User: The target is the protein component of ribonuclease P from Chitinophagaceae, and the binder is an antibody Fv.

Target sequence: MAKQFTLNKTERLKRRKIIEQLFSEGRAVTAFPIRVQYKMVDQLAVPLQAGFSVSSRNFKRAVDRNRIKRLIREAYRLQKLPLEQALQTKEQQLALFLIYTGKELPAYALVKEKVEVVLKKLLQTVNGVK

Starting binder: VH: EVQLVESGGGLVQPGRSLRLSCAASGFTFSDYVMHWARQVPGKGLEWVSGISSGGGSTEYADSVKGRFAMSRDNAKNSLYLEMNSLRTEDTALYYCAKQDIDFDDGVRLYMDVWGQGTTVTVSS VL: DIQMTQSPSSLSASVGDRVTITCRASQSIEDFLSWYQQKPGKAPKLLINSADNLESGVPPWFSGSGSGTDFTLTISSLQPEDFATYYCQQLYNFRRTFGQGTKVEIK

Predicted complex (target, then binder):
């Protein structure tokens, strides 16, 4: 039973107050076409929460936006564990908001690659390495 | 109806203090980041300060940092600006403003509702 | 601070003219930019959020464009009620700095 790759309700960032904090006080890391807004917080019951967004500016059809969100969620779900474990070891809590900023519908392989890059950058930040 | 009403402005001498208030209604005040901005008569808008929805984080323009203190009382739906060591260049119409965010469809951050302002005149 | 530079500082135009106002940020602010209209004696009114998203009730002859550092507010056919001062504002970081303003006057 491999629970390490779950993305359950408690791991999803949906609280407006925290999301607004991310975009008011947080920082960003980018690996185009993925941007992650992030902030260390102290209001979470879990080490890591993530939210996902796609702008209608570049994708007018809801089906396309929902597909892109699913690709990003899946890539995040499969690759979040090292970051989650580092946060738990350091007794820190991190809120993320992953945004697709590209203008073309991506293949999963691109999303997987770029989500890996941003998560590794965040892991370096959590570990104190720039 | 979402409404912001500023008060507490007036005429004060340089070096004195003044406290502005902003009363909020028509929305859940404690959910929103709030800002003060000012405008010298006949001049442009200047951002002054901002405060997180819970009140735990504040930021100030360099021109007022160390002299102004922004706070909020979420139980009273009220926003405050304590203005100390006032200078003649602080003479302005002071606005409070509400920030909002949409994140269902991309991320959109904006300041949607403004008060009518309260006038502060700092003069010898 | 992120500096916001508007151009021009003022302009004169006639009803029906196409008016273009530019705003330049000192660093990328992505699309975190608002445009405001302000008439004498009134509070600023938010026209456009996120560079190009019109607020509800804003006339369709207003439009916004741009991302990164260069932004444009366009009034495709100026109406009598559009003579006002216009401001851009960055919302990329917590210090929500404004441009200097552009006054649009009757010719």
């Amino acid at each position: 039973m491999a629970k390490q790759f779950t993305l359950n309700k408690t791991e999803r960032l949906k609280r407006r107050k925290i999301i607004e904090q991310l975009f008011s006080e947080g920082r960003a890391v980018t690996a185009f076409p993925i941007r992650v807004q992030y902030k260390m917080v102290d209001q979470l019951a879990v080490p890591l929460q993530a939210g996902f967004s796609v702008s209608s500016r570049n994708f007018k059809r809801a089906v396309d936006r929902n597909r892109i969100k699913r690709l990003i969620r899946e890539a995040y779900r499969l690759q979040k564990l090292p970051l989650e474990q580092a946060l738990q070891t350091k007794e820190q809590q991190l809120a993320l908001f992953l945004i697709y900023t590209g203008k073309e519908l991506p293949a999963y392989a691109l999303v997987k690659e770029k989500v890996e890059v941003v998560l590794k950058k965040l892991l370096q930040t959590v570990n104190g390495v720039k | 109806e979402v409404q912001l009403v500023e008060s507490g402005g007036g005429l004060v001498q340089p070096g004195r203090s003044l406290r502005l208030s902003c009363a909020a209604s028509g929305f859940t005040f404690s959910d929103y980041v709030m800002h003060w901005a000012r405008q010298v008569p006949g001049k442009g808008l200047e951002w002054v300060s901002g405060i997180s929805s819970g009140g735990g984080s504040t930021e100030y323009a360099d021109s007022v940092k160390g002299r102004f203190a922004m706070s909020r009382d979420n139980a009273k739906n009220s926003l405050y600006l304590e203005m100390n060591s006032l200078r003649t260049e602080d003479t302005a119409l002071y606005y409070c403003a509400k920030q909002d965010i949409d994140f269902d469809d991309g991320v959109r951050l904006y300041m949607d509702v403004w008060g009518q302002g309260t006038t502060v005149t700092v003069s010898s | 601070d992120i500096q916001m530079t508007q151009s021009p500082s003022s302009l004169s135009a006639s009803v029906g003219d196409r008016v273009t106002i530019t705003c330049r940020a000192s660093q990328s602010i992505e699309d975190f930019l608002s445009w405001y209209q302000q008439k004498p004696g009134k509070a600023p009114k938010l026209l456009i959020n996120s560079a190009d998203n019109l607020e509800s009730g804003v006339p369709p002859w207003f439009s916004g464009s741009g991302s990164g550092t260069d932004f444009t507010l366009t009034i495709s056919s100026l109406q009598p009620e559009d003579f006002a001062t216009y401001y851009c504002q960055q919302l990329y970081n917590f210090r929500r700095t404004f441009g200097q303003g552009t006054k649009v006057e009757i010719k």

Where is the site?

Reply: It covers a helical stretch from R16 to E25, strand residues including R35, F97 and I99, and a loop carrying S56 and R57. The structures and binding effects here are all computed, with none measured. Binder residues are marked HC (heavy chain) or LC (light chain), and unmarked residues are the target's. Numbering is sequential along each chain.

User: LC E30 forms a salt bridge with R35. Say we engineer in LC E30D. Gain, loss, or no real change in binding?

Reply: No real change is predicted. The shorter acid still pairs with R35, which probably suffices, although LC D52 loses its bridge to R57. The starting design remains the baseline.

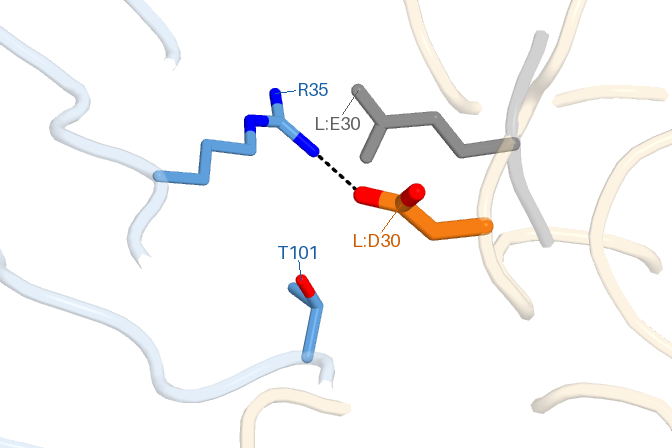
LC E30D beside R35 and T101, with the old side chain gray, the new one orange and target residues blue. These views use one predicted model apiece and draw its polar contacts as dashes; the text goes by what most predictions agree on, which may be fewer bonds.

User: HC V33 touches E20, HC F103 lies against R16, I19 and F97, and LC F94 meets S24. What is the expected outcome of HC V33N/F103L with LC F94H?

Reply: Probably greatly diminished binding. No reliable pose emerges, so contacts cannot show which replacement matters.

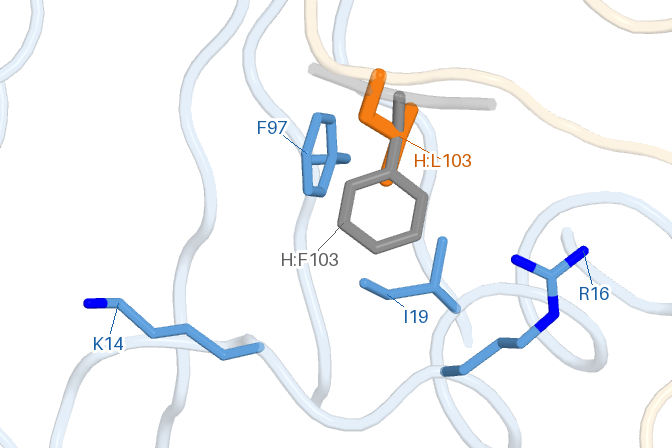
HC F103L near R16, I19 and F97.

User: If the binder carries only HC F103K, replacing that same ring, does binding get stronger?

Reply: No, it is predicted to weaken sharply, with no dependable pose. The greasy patch at I19 and F97 likely suits a ring better than a charge.

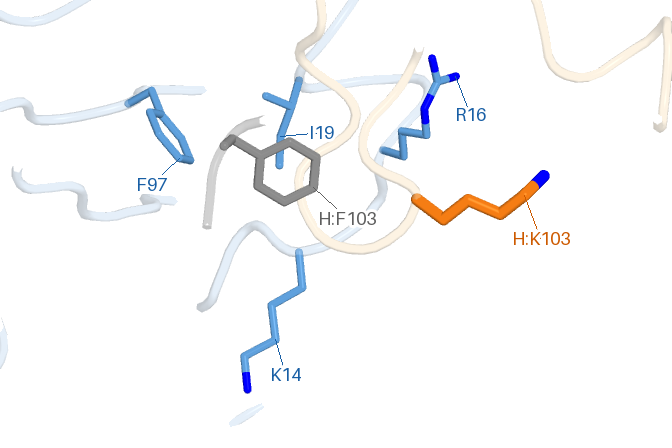
HC F103K overlaid on the baseline pose, near R16, I19 and F97.

User: Is LC E30L, replacing the acid paired with R35, likely to hurt the interaction?

Reply: Yes, it is predicted to hurt. Leucine rests against R35 and T101, but the salt bridge disappears, as do HC D105's hydrogen bonds to S56. Since aspartate is tolerated, negative charge seems to matter here.

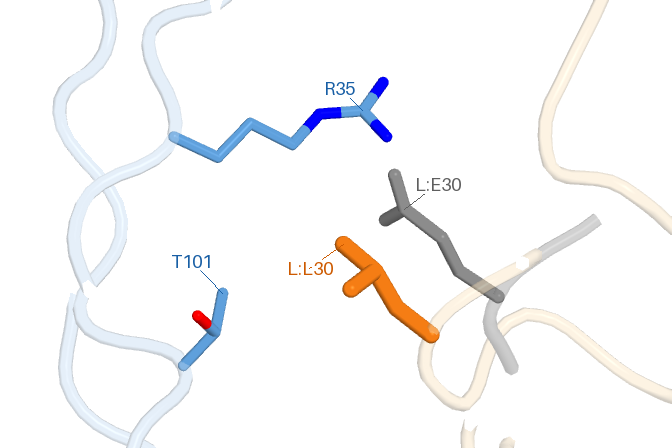
LC E30L beside R35 and T101.

User: HC Q99 hydrogen-bonds to E20 and S24, HC D105 engages S56 and R65, and HC V107 contacts F23, F97 and I99. Assume HC Q99F/D105R/V107L is introduced. Is binding predicted to drop?

Reply: Yes, steeply, and the binder's placement becomes uncertain. Lost hydrogen bonds or repulsion from R65 could contribute, but this trial cannot separate them.

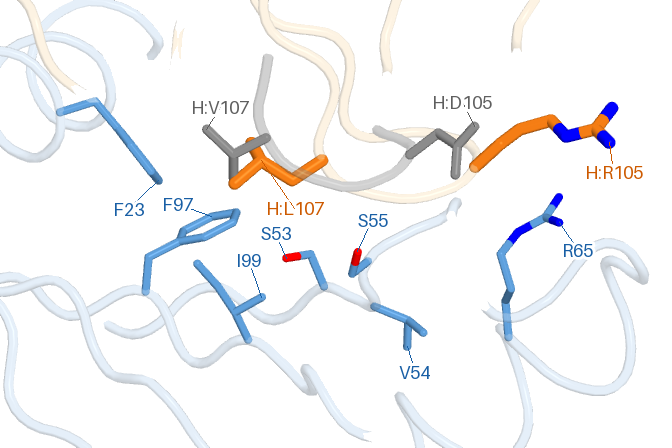
HC D105R/V107L with F23, R65, F97 and I99.

User: HC I101 sits against R16, E20 and F23, HC L109 grazes F23, and LC D52 pairs with R57. Does the binder bind better or worse after HC I101P/L109F with LC D52S?

Reply: Worse, by prediction. HC F109 leans on F23 and LC S52 hydrogen-bonds to K103, but proline makes no lasting contact. The pose shifts and HC Q99 loses its hydrogen bonds, which may outweigh the new contacts.

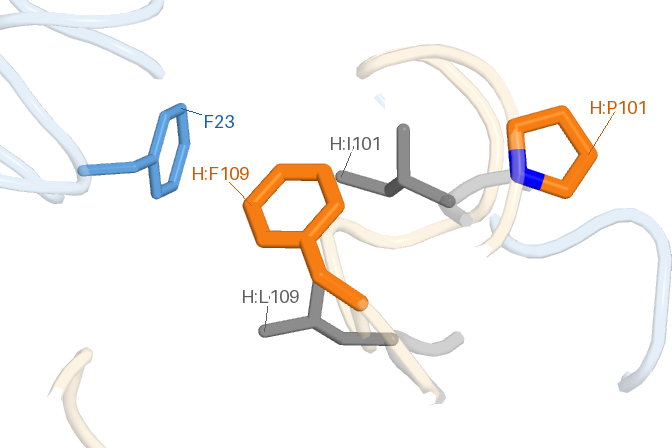
HC I101P/L109F near F23, with the old binder overlaid on the new pose.

User: HC S57 skims E25, HC I101 lies along the helix, and LC D31 pairs with R57. Say we introduce HC S57A/I101D with LC D31N. Gain, loss, or no real change?

Reply: A large predicted loss, without a trustworthy pose. An acid beside E20 and F23 is a plausible cause, though it is not isolated.

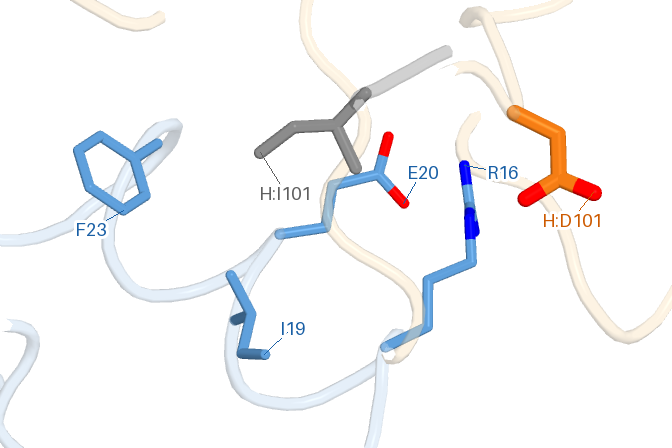
HC I101D overlaid on the baseline pose, near R16, I19, E20 and F23.

User: HC D105 hydrogen-bonds to S56 and forms a salt bridge with R65. What is the expected outcome of HC D105S?

Reply: Probably diminished binding. Serine holds S56 only through its own backbone, and both the R65 bridge and LC D52's bridge to R57 vanish. It apparently cannot stand in for the carboxylate.

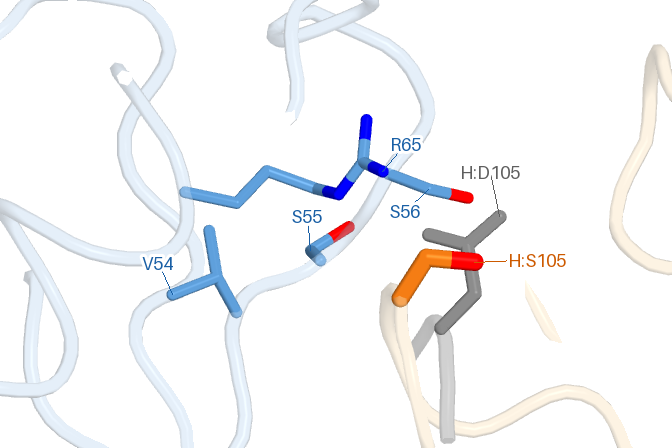
HC D105S near V54, S55, S56 and R65.

User: HC V107 nestles against F23, F97 and I99. If the binder carries HC V107I, does binding get stronger?

Reply: Yes, it is predicted to strengthen, and this becomes the baseline. Isoleucine keeps F23 and F97 but leaves I99, while HC G106 loses hydrogen bonds to S53 and V54. The extra carbon may fill the hydrophobic patch better, though the contacts alone don't explain the gain.

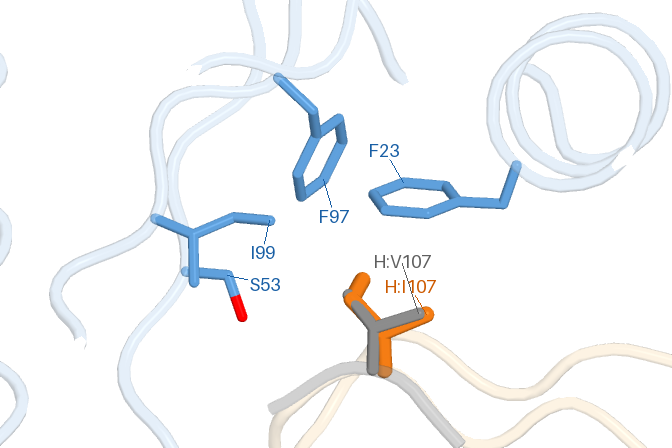
HC V107I with F23, S53, F97 and I99.

User: HC S30 brushes K17, HC S53 rests on it, and HC D100 forms a salt bridge with R16. Is HC S30Y/S53V/D100S likely to hurt?

Reply: Yes, predicted binding suffers badly. HC Y30 only skims K17, HC V53 contacts K17 and Q21, and HC S100 just reaches E20. R16 loses its salt bridge and its hydrogen bond with HC D31, which contacts gained elsewhere may not offset.

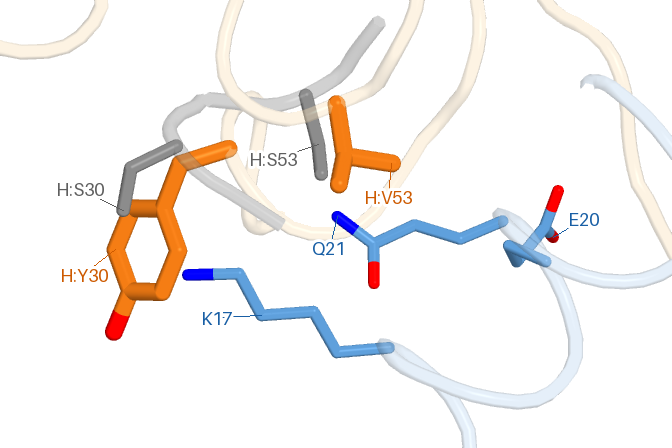
HC S30Y/S53V near K17, E20 and Q21.

User: In this baseline, HC D105 hydrogen-bonds to S56, LC D31 touches R57, and LC F94 meets S24. Assume HC D105S with LC D31G/F94Y is introduced. Is binding predicted to drop?

Reply: Yes, heavily, leaving no reliable pose. HC D105S is unfavorable alone in the starting design, but the LC replacements may also contribute.

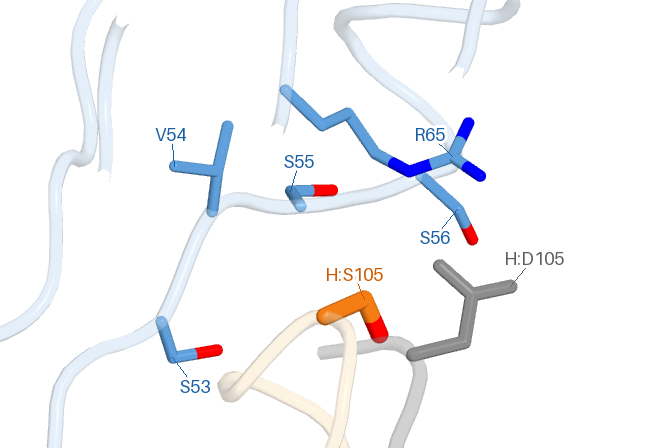
HC D105S near S53, V54, S56 and R65.

User: Does the binder bind better or worse after HC Q99G, which removes the amide bonded to E20 and S24?

Reply: Far worse, as modelled, with no settled placement. Glycine cannot supply those side-chain hydrogen bonds and may also loosen the CDR-H3 loop.

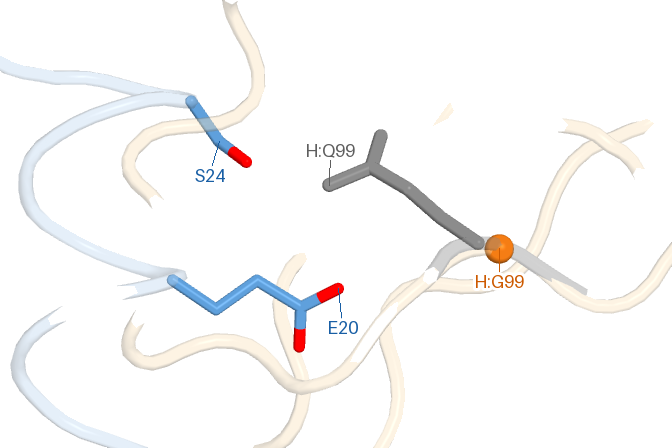
HC Q99G overlaid on the baseline pose, near E20 and S24.

User: HC V33 contacts E20, HC S52 grazes E25, and LC F32 brushes R35. Say we engineer in HC V33F/S52P with LC F32Y. Gain, loss, or no real change?

Reply: A predicted gain, so all three join the baseline. HC F33 spreads across E20, Q21, S24 and E25, while HC P52 and LC Y32 make only glancing contact. Broader coverage of the helix is a likely reason, though no replacement can be credited alone.

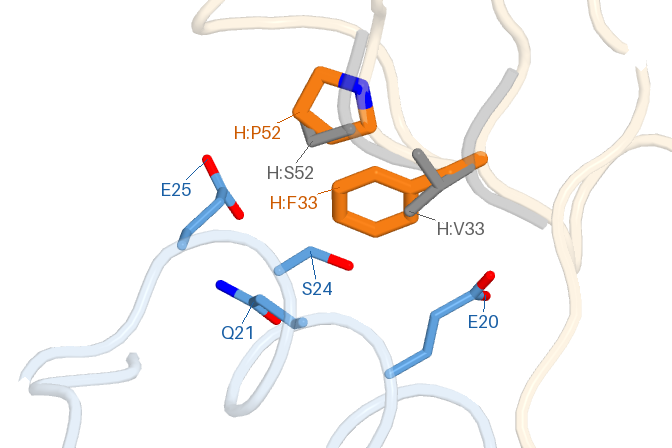
HC V33F/S52P with E20, Q21, S24 and E25.

User: HC D100 pairs with R16, LC Y32 skims F23 and R35, and LC D52 pairs with R57. What is the expected outcome of HC D100Q with LC Y32I/D52M?

Reply: Probably much weaker binding. Glutamine hardly reaches R16, isoleucine finds no steady partner, and methionine lies against R57 without a complementary charge. Losing both salt bridges plausibly accounts for it.

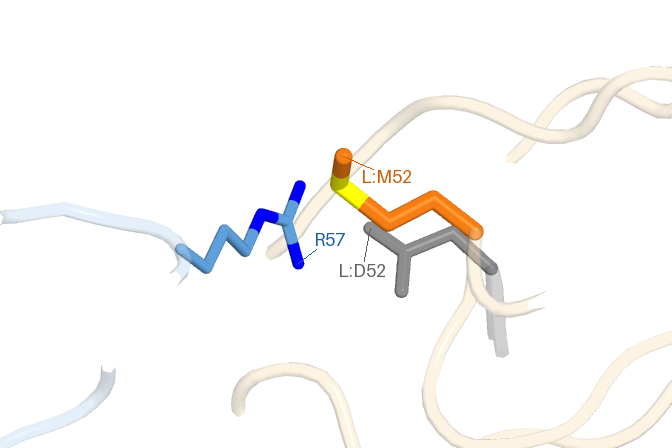
LC D52M beside R57.

User: HC D105 still hydrogen-bonds to S56. If the current baseline carries HC D105S alone, does binding get stronger?

Reply: No, it is predicted to weaken drastically, and no credible pose remains. This baseline already lacks the R65 bridge, so aspartate's hold on S56 appears important in itself.

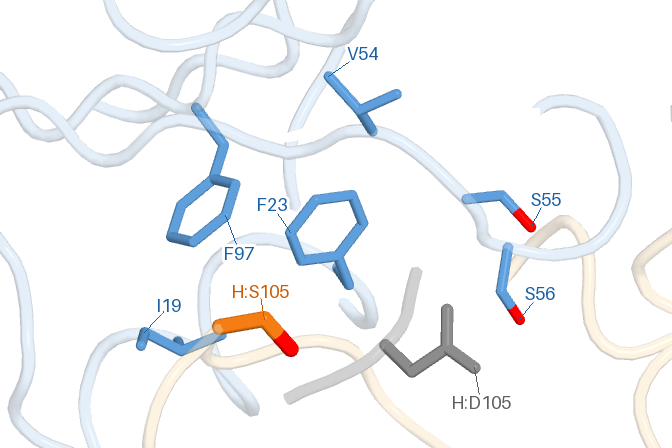
HC D105S overlaid on the baseline pose, near V54, S55 and S56.

User: Which design is best overall?

Reply: The one carrying HC V33F/S52P/V107I and LC F32Y. It is predicted to bind far better than the start, with a confidently modelled interface.

Its sequence: VH: EVQLVESGGGLVQPGRSLRLSCAASGFTFSDYFMHWARQVPGKGLEWVSGIPSGGGSTEYADSVKGRFAMSRDNAKNSLYLEMNSLRTEDTALYYCAKQDIDFDDGIRLYMDVWGQGTTVTVSS VL: DIQMTQSPSSLSASVGDRVTITCRASQSIEDYLSWYQQKPGKAPKLLINSADNLESGVPPWFSGSGSGTDFTLTISSLQPEDFATYYCQQLYNFRRTFGQGTKVEIK

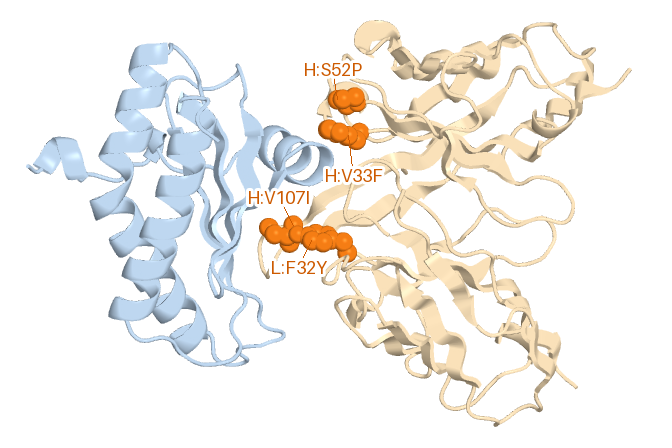
The whole final complex, with the target pale blue, the binder pale orange and the replaced side chains as orange spheres.

User: What does this target want from a binder?

Reply: The predictions favor a hydrophobic center with polar anchors around it. In CDR-H3, HC I101, HC F103 and HC I107 cover I19, F23 and F97, with isoleucine preferred over valine at HC 107. An aromatic HC F33 across the helix is favored, at least alongside HC P52 and LC Y32.

They also favor keeping HC Q99's amide for E20 and S24, HC D105's carboxylate for S56, and an acid of either length at LC 30 for R35. Acids at HC 100 facing R16, and at LC 31 and LC 52 facing R57, look useful too, though that evidence comes only from combined replacements. They disfavor putting charge into the hydrophobic center, trimming the hydrogen-bonding side chains to serine or glycine, and neutralizing the acids that face the target's arginines.